# A nanobody against bacterial thioredoxin reductase

The target is a bacterial thioredoxin reductase, possibly a single domain of it.

Target sequence: MTKVIIVGDGPSGLSSALFLAKKGMDVTVFGQDNTAMHYALLYNYLGIPKILGSDFQKIARKQVADFGADLQDVLVTDVAKVEDGFTVSTDDGGSHAAKYIILAEGKGVKLNESLGLTKEGRNVEVDRNGRTAVANLYAVGRSTKMNRSQAIISAGEGASAALDILSTEAERDVLDYDAPPKEE

Starting nanobody, numbered sequentially along the chain: EVQLVESGGGLVEAGGSLRLSCVASGLTVSDLTMAWFRQVPGQEREFVSHIYPVGGNTYYADSVKGRFTISRDNAKNAMYLQMNELKPDDTAVYYCAATNSYSSSRRSPEGLDFWGQGTQVTVSS

This is the structural model for those sequences.
């Protein structure tokens, strides 16, 4: 089972976790439920007329956990590239291996810098799917669009990175559609 | 009142099989993450397997992959653990557990809200 580690549990990280876990990947999200969303009132997430950011996070965290994503309340202290993936160190002394990393750091630009990622202005440089210059390393959310930081943008970026990982693993384009039940 | 009641434990020779059952009351097994944990005396409870409420996804500890299969029967409000190719190292008390929580890892004992009383599995060499 392909292992993906997501660093950060805001809208971008949780959106990635949703798509990956729903498709059966082994997903771990490291985050302390301490995002800027807890201080927001959202009027601008299309499809949801009004929601407290704290309520959004409660719903989203339960949603991804119920698909099988593993949410761990620890701080990532280091991410290192190794032969066929990455090693992630956590502040509880843990060490975790993964084939893919998604950096979903809101204000946590420091991990992007320790990996030697290039920036364009203040933004970590990524392609349309969140791929960085480091193979199998993605960056999504605020660190890639500092002047366009919105929950709905971040969630979309997270989904795009997840679908790119799924498509890479399947060696074909993978989309995620569900249909309403057929009437009988 | 929530209750989780395990059954199906016992003594079995190495290489044999057992099927554990967990029958729930006061909760609906299809709505929750259901889990099996095990405990050897003097050690912490160890994760064995999950079955998740959405998508039917399952997850196994490395030590049991390919030998154990978790399943559920929604009509009977029950969860099962089919244990094949049993080894002496599988000897433990097996616990059924359940959670709707997301504040702690569901692979850790702290992440599980409800627990059964356990059933002993003993594998003789």
């Amino acid at each position: 089972m392909t292992k993906v580690i997501i660093v950060g549990d805001g809208p971008s990280g949780l959106s990635s976790a949703l798509f990956l876990a729903k498709k059966g990947m082994d997903v771990t999200v490291f985050g302390q439920d301490n995002t800027a969303m807890h201080y927001a009132l959202l009027y601008n997430y299309l499809g949801i007329p009004k929601i407290l950011g704290s309520d959004f996070q409660k719903i989203a965290r339960k949603q991804v956990a119920d698909f099988g994503a593993d949410l761990q309340d620890v701080l990532v202290t280091d991410v290192a590239k190794v032969e066929d993936g990455f090693t992630v160190s956590t502040d509880d002394g843990g060490s975790h291996a993964a084939k893919y990393i998604i950096l979903a750091e809101g204000k946590g630009v420091k991990l992007n810098e320790s990996l030697g990622l290039t920036k364009e202005g203040r933004n970590v440089e990524v392609d349309r799917n969140g791929r960085t210059a480091v193979a199998n390393l993605y960056a999504v959310g605020r660190s890639t669009k500092m002047n366009r930081s919105q929950a709905i943008i971040s969630a979309g970026e997270g989904a795009s990175a997840a679908l790119d990982i799924l498509s890479t693993e399947a060696e074909r384009d993978v989309l995620d559609y569900d249909a309403p039940p057929k009437e009988e | 009142e929530v209750q989780l009641v395990e059954s199906g434990g016992g003594l079995v020779e190495a290489g044999g099989s057992l099927r554990l059952s967990c029958v729930a009351s006061g909760l609906t097994v299809s709505d929750l993450t259901m889990a099996w944990f095990r405990q050897v005396p003097g050690q912490e409870r160890e994760f064995v397997s999950h079955i998740y409420p959405v998508g039917g996804n399952t997850y196994y500890a490395d030590s049991v992959k390919g030998r154990f299969t978790i399943s559920r029967d929604n009509a009977k409000n029950a969860m099962y653990l089919q244990m094949n190719e049993l080894k002496p190292d599988d000897t433990a008390v097996y616990y059924c557990a359940a959670t709707n929580s997301y504040s702690s890892s569901r692979r850790s004992p702290e992440g599980l809200d409800f627990w059964g009383q356990g059933t002993q599995v003993t594998v003789s060499s």

Every structure and every statement about binding here comes from computation, not from experiment.

## CDR2 and the target's helices

The first candidate carries P53S, and the modelled interaction gets much weaker. In the parent, the best design so far, CDR2 residue P53 rests against the target's helical residue D66. With serine there, no reliable binding pose emerges. Proline's ring restricts the backbone as well as making contact, so serine may leave the loop less well shaped.

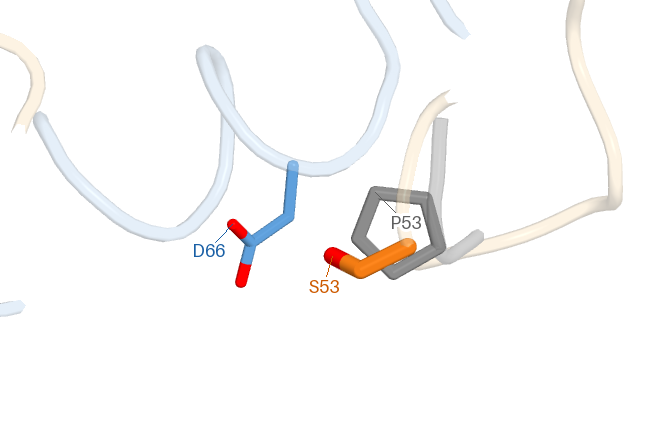
P53S beside target D66, with the old side chain in gray, the new one in orange and target residues in blue. Throughout, dashed lines are the polar contacts of just the one model drawn; only those that persist from model to model count as bonds in the text.

N57Y, also in CDR2, greatly weakens the modelled interaction. The parent's N57 hydrogen-bonds to the backbone of target A21 and F67, whereas the tyrosine candidate has no dependable pose. A large, rigid ring may not fit where a small amide sits so near the target's main chain.

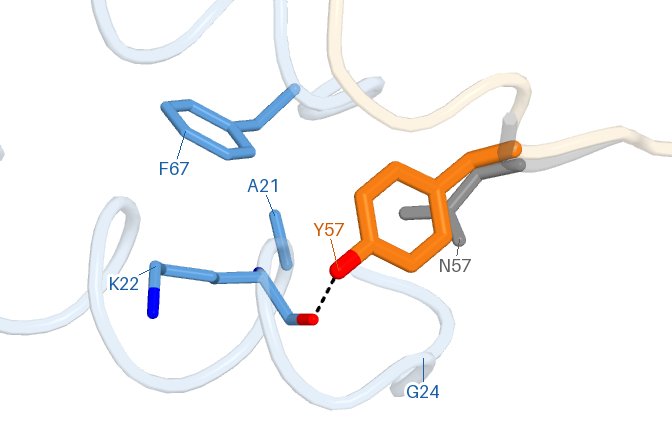
N57Y with target A21, K22, G24 and F67.

With P53R, the modelled interaction is again far weaker. Arginine might seem a natural partner for the acidic target D66, but proline's packing gives way to no credible pose at all. An opposite charge probably cannot make up for the loss of the compact ring.

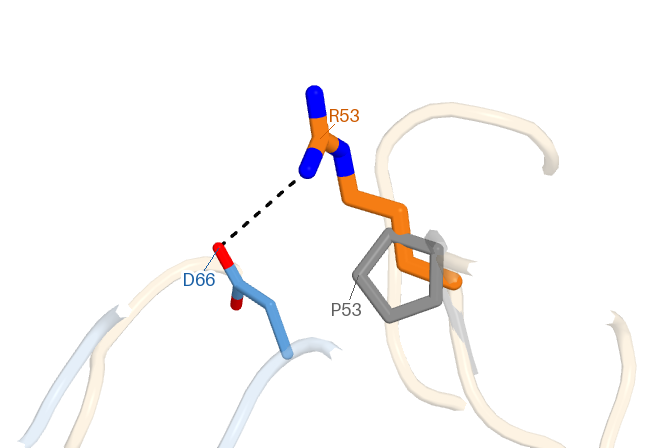
P53R next to target D66.

## CDR3 and CDR2 along the helix from K58 to F67

The CDR3 swap S103Q leaves the modelled interaction about the same. The parent's serine has no steady contact with the target, and the longer glutamine only grazes target D33 and R61. Extra reach seems to earn little without a firm contact, and the parent stays.

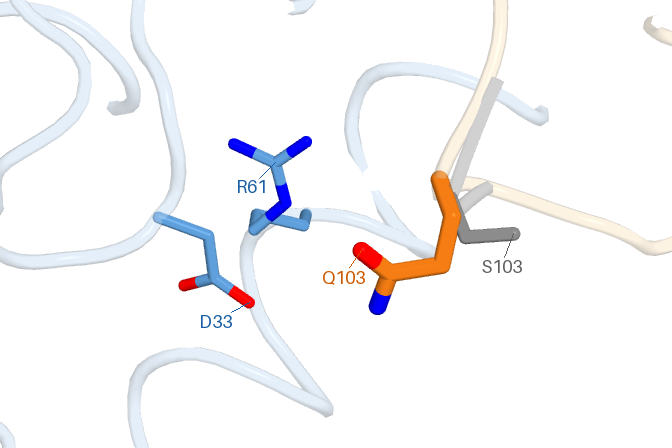
S103Q with target D33 and R61.

V54I makes the modelled interaction much weaker. In CDR2, V54 lies against target D66 and F67, and its backbone hydrogen-bonds to that of D66. Isoleucine is only one carbon larger, yet the candidate cannot be placed with confidence. The fit may be so close that extra bulk pushes the two backbones apart.

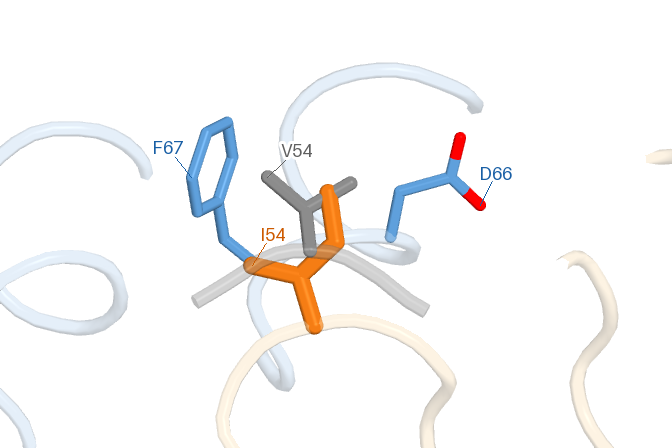
V54I against target D66 and F67.

A large drop in the modelled interaction follows Y102K. The parent's Y102, in CDR3, lies across target K58, R61 and K62, while lysine yields no trustworthy pose. An aromatic ring suits the long side chains of such a basic patch. Lysine removes that flat surface and brings a positive charge that the patch probably repels.

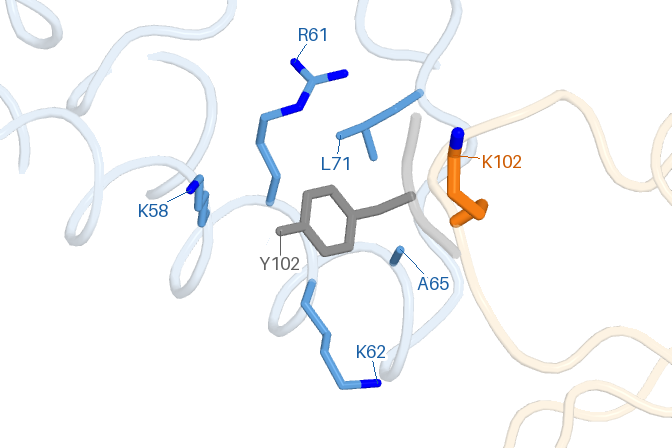
Y102K with target K58, R61, K62, A65 and L71.

For Y52L, the modelled interaction is far weaker. Y52 in CDR2 packs against target F67 and G68, where the helix turns into a loop, and the leucine candidate finds no settled pose. Being hydrophobic is apparently not enough to suit this spot.

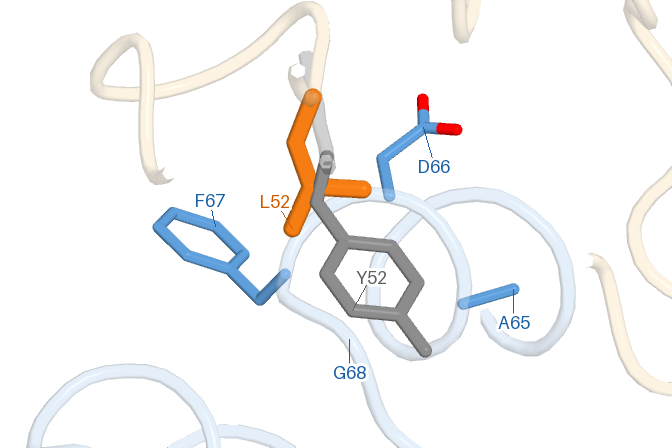
Y52L with target A65, D66, F67 and G68.

Y102F also weakens the modelled interaction sharply. Phenylalanine keeps the ring that the parent lays on target K58, R61 and K62, but no reliable pose remains. Only the hydroxyl is missing, which suggests that it matters in these polar surroundings, although the parent's contacts show no specific partner for it.

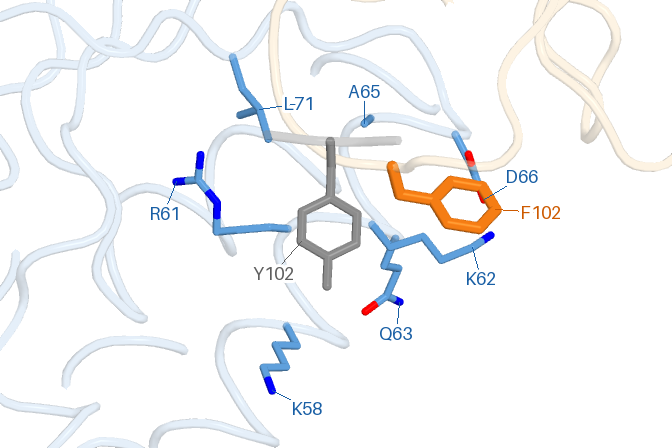
Y102F, laid onto the parent's pose, with target K58, R61, K62, Q63, A65, D66 and L71.

With S103T, the modelled interaction gets stronger. Where serine had no lasting contact, T103 forms a main-chain hydrogen bond with the backbone of target D73. Any residue has those backbone atoms, so threonine's branched side chain may act indirectly, by favoring a loop shape that presents them.

The rest of CDR3 shifts too. Binder Y102 trades target K58 for A65, and binder S105 now packs against target Q72. Binder R106 gains a hydrogen bond to the backbone of target A69 but loses its salt bridge with D66. This candidate becomes the parent.

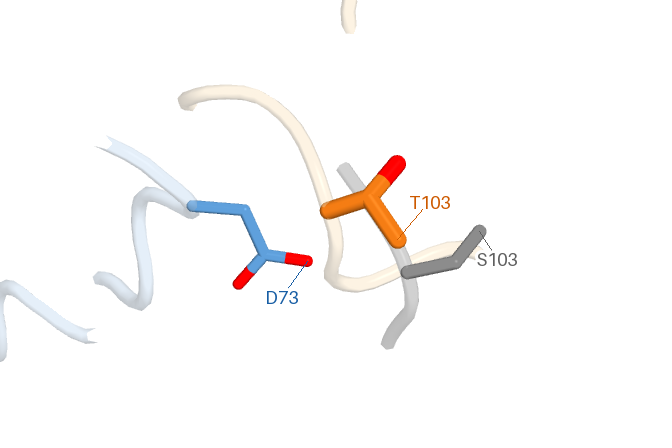
S103T beside target D73.

## CDR2 near F67, G68 and the strand at D26

On the new parent, V54G leaves the modelled interaction much weaker. Valine's packing on target D66 and F67 and its backbone bond to D66 give way to no dependable pose. Glycine could in principle make that bond, but it removes the packing and loosens the loop. Since isoleucine fails too, the site appears to need something very close to valine's size.

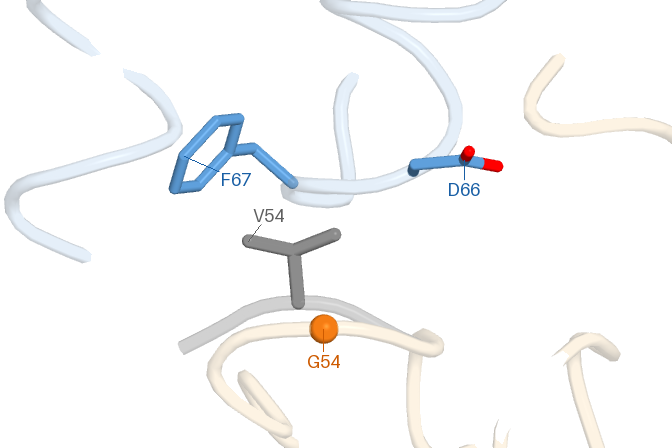
V54G, laid onto the parent's pose, with target D66 and F67.

Y52L is tried again, now alongside T103, and the modelled interaction once more gets far weaker. Tyrosine's contacts with target F67 and G68 are again replaced by no credible pose. The change in CDR3 does not make leucine acceptable in CDR2.

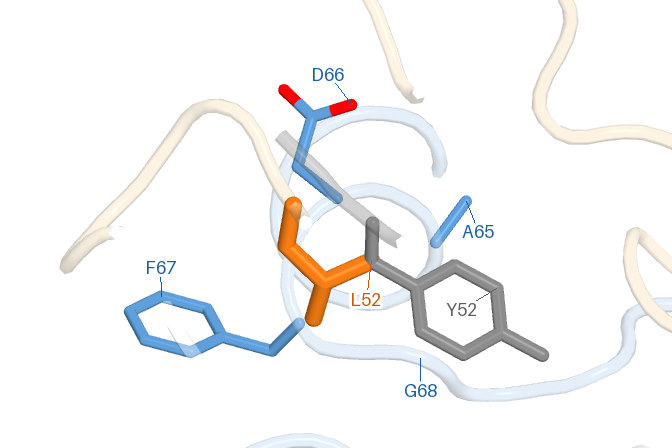
Y52L in the T103 parent, with target A65, D66, F67 and G68.

Y59R makes little difference to the modelled interaction. In this parent, CDR2 residue Y59 touches target M1 and D26 and hydrogen-bonds to D26. Arginine bonds instead to the backbone of target M25, with no salt bridge to the nearby aspartate. Elsewhere, binder Y102 gains packing on target L71, while binder T103 loses its bond to D73 and binder R107 its salt bridge to D70. Gains and losses may roughly cancel, and the parent is kept.

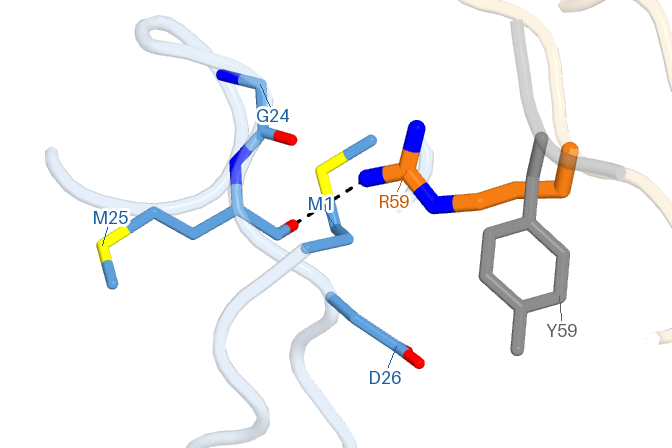
Y59R with target M1, G24, M25 and D26.

Y52T makes the modelled interaction much stronger. Tyrosine covered target F67 and G68, whereas the smaller threonine touches only F67. Binder Y59 now packs on G68 and gives up its hydrogen bond to target D26. In CDR3, N100 gains packing on target K62, Y102 moves from A65 back to K58, and T103 loses its backbone bond to D73.

Removing the large ring may let the nanobody settle differently against the helix. Size alone cannot be the explanation, because leucine is also smaller than tyrosine. Threonine's short, branched shape or its hydroxyl may be what counts, and the contacts do not say which. This candidate, with Y52T+S103T, becomes the parent.

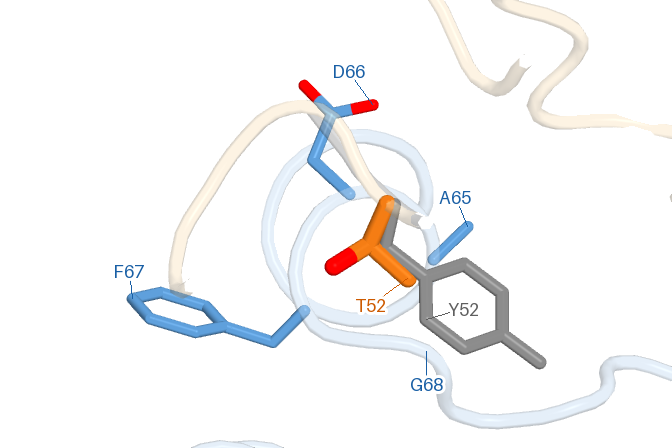
Y52T with target A65, D66, F67 and G68.

After N57M, the modelled interaction is essentially unchanged. Asparagine's hydrogen bonds to the backbone of target A21 and F67 disappear, and methionine only brushes A21, G24 and F67. Those bonds therefore seem dispensable in this parent. The earlier loss with tyrosine may reflect rigid bulk, which a flexible methionine avoids, though the parents differ. N57 stays.

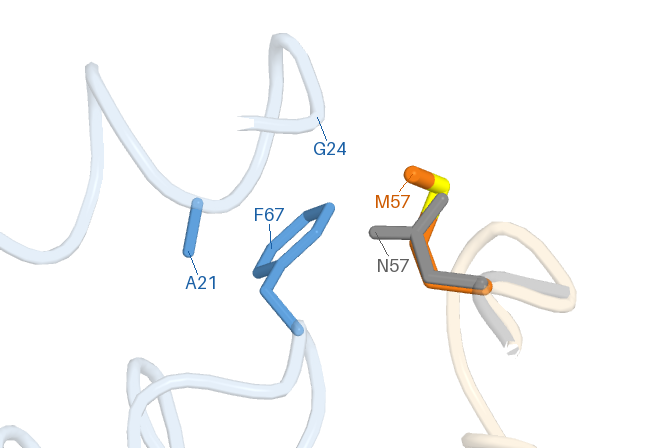
N57M with target A21, G24 and F67.

## The helix face around K62 and D66

Y102F, repeated on the current parent, weakens the modelled interaction. This time a pose survives, with the ring still on target K58, R61 and K62. However, the hydrogen bond from the backbone of binder residue 102 to R61 is gone, and so is the packing of binder N100 on K62. Binder R106 gains a bond to the backbone of target A65. The hydroxyl may help position the loop, since the lost bond is not its own. Both parents tested favor tyrosine.

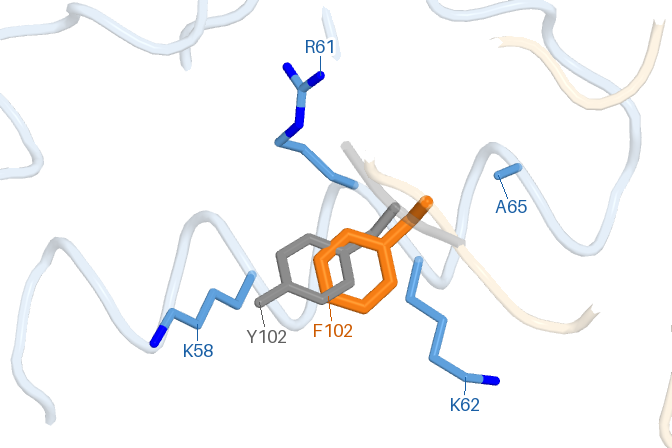
Y102F in the T52 and T103 parent, with target K58, R61, K62 and A65.

The modelled interaction becomes far weaker with R106K. The parent's arginine, in CDR3, lies against target A65 and D66 and forms a salt bridge with D66. Lysine keeps the charge but gives no reliable pose. Arginine's broad, flat guanidinium group probably offers packing and hydrogen-bond geometry that a lysine amine cannot match.

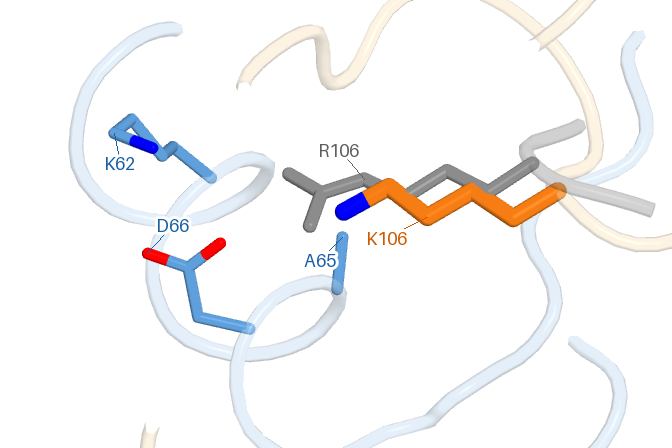
R106K with target K62, A65 and D66.

P53N gives a weaker modelled interaction. Asparagine keeps proline's packing on target D66 and even adds a hydrogen bond to it, so the contacts alone do not explain the loss. As with serine and arginine, the likely cost is giving up proline's hold on the loop. The parent is retained.

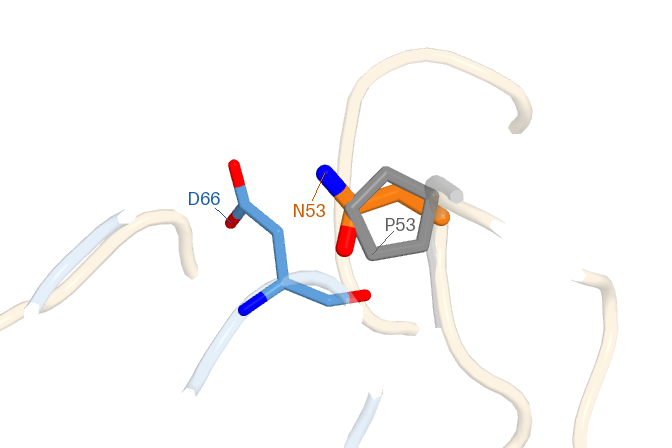
P53N beside target D66.

## The complex as a whole

The best design overall is Y52T+S103T. Its modelled interaction is much stronger than that of the starting nanobody, and its interface is predicted with moderate confidence.

Final sequence: EVQLVESGGGLVEAGGSLRLSCVASGLTVSDLTMAWFRQVPGQEREFVSHITPVGGNTYYADSVKGRFTISRDNAKNAMYLQMNELKPDDTAVYYCAATNSYTSSRRSPEGLDFWGQGTQVTVSS

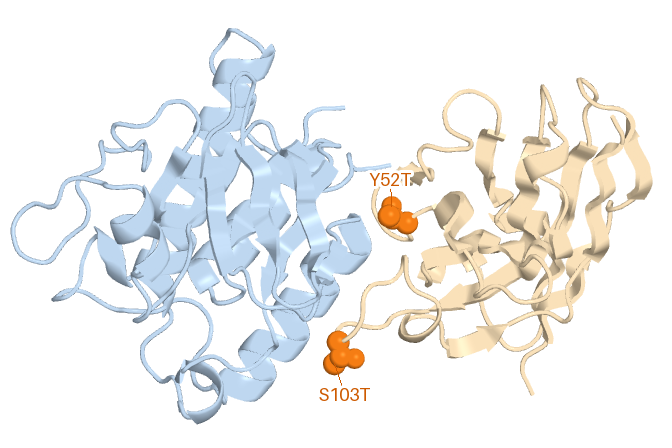
The whole final complex, with the target in pale blue, the binder in pale orange and the side chains that differ from the start as orange spheres.

## What this target wants from a binder

The predictions favor a binder that grips the target's helix from K58 to F67 with both CDR2 and CDR3. Around target D66 and F67, they favor compact CDR2 side chains: threonine at 52, proline at 53 and valine at 54, whose backbone bonds to that of D66.

In CDR3, they favor tyrosine at 102 across the target's basic K58, R61 and K62, and arginine at 106 against A65 and D66. Threonine is preferred to serine at 103, although its bond to target D73 does not survive in the final model. Binder N100 packs on target K62, S105 hydrogen-bonds to D70 and the backbone of L71, and R107 forms a salt bridge with D26. Those positions were never swapped, so their needs are untested.

Binder positions 57 and 59 look more tolerant, accepting methionine and arginine respectively without predicted gain. The swaps to avoid are leucine at 52, serine, arginine or asparagine at 53, isoleucine or glycine at 54, tyrosine at 57, lysine or phenylalanine at 102, and lysine at 106. At the core of this interface, the predictions favor an exact fit, and a similar side chain or an added hydrogen bond is no guarantee of one.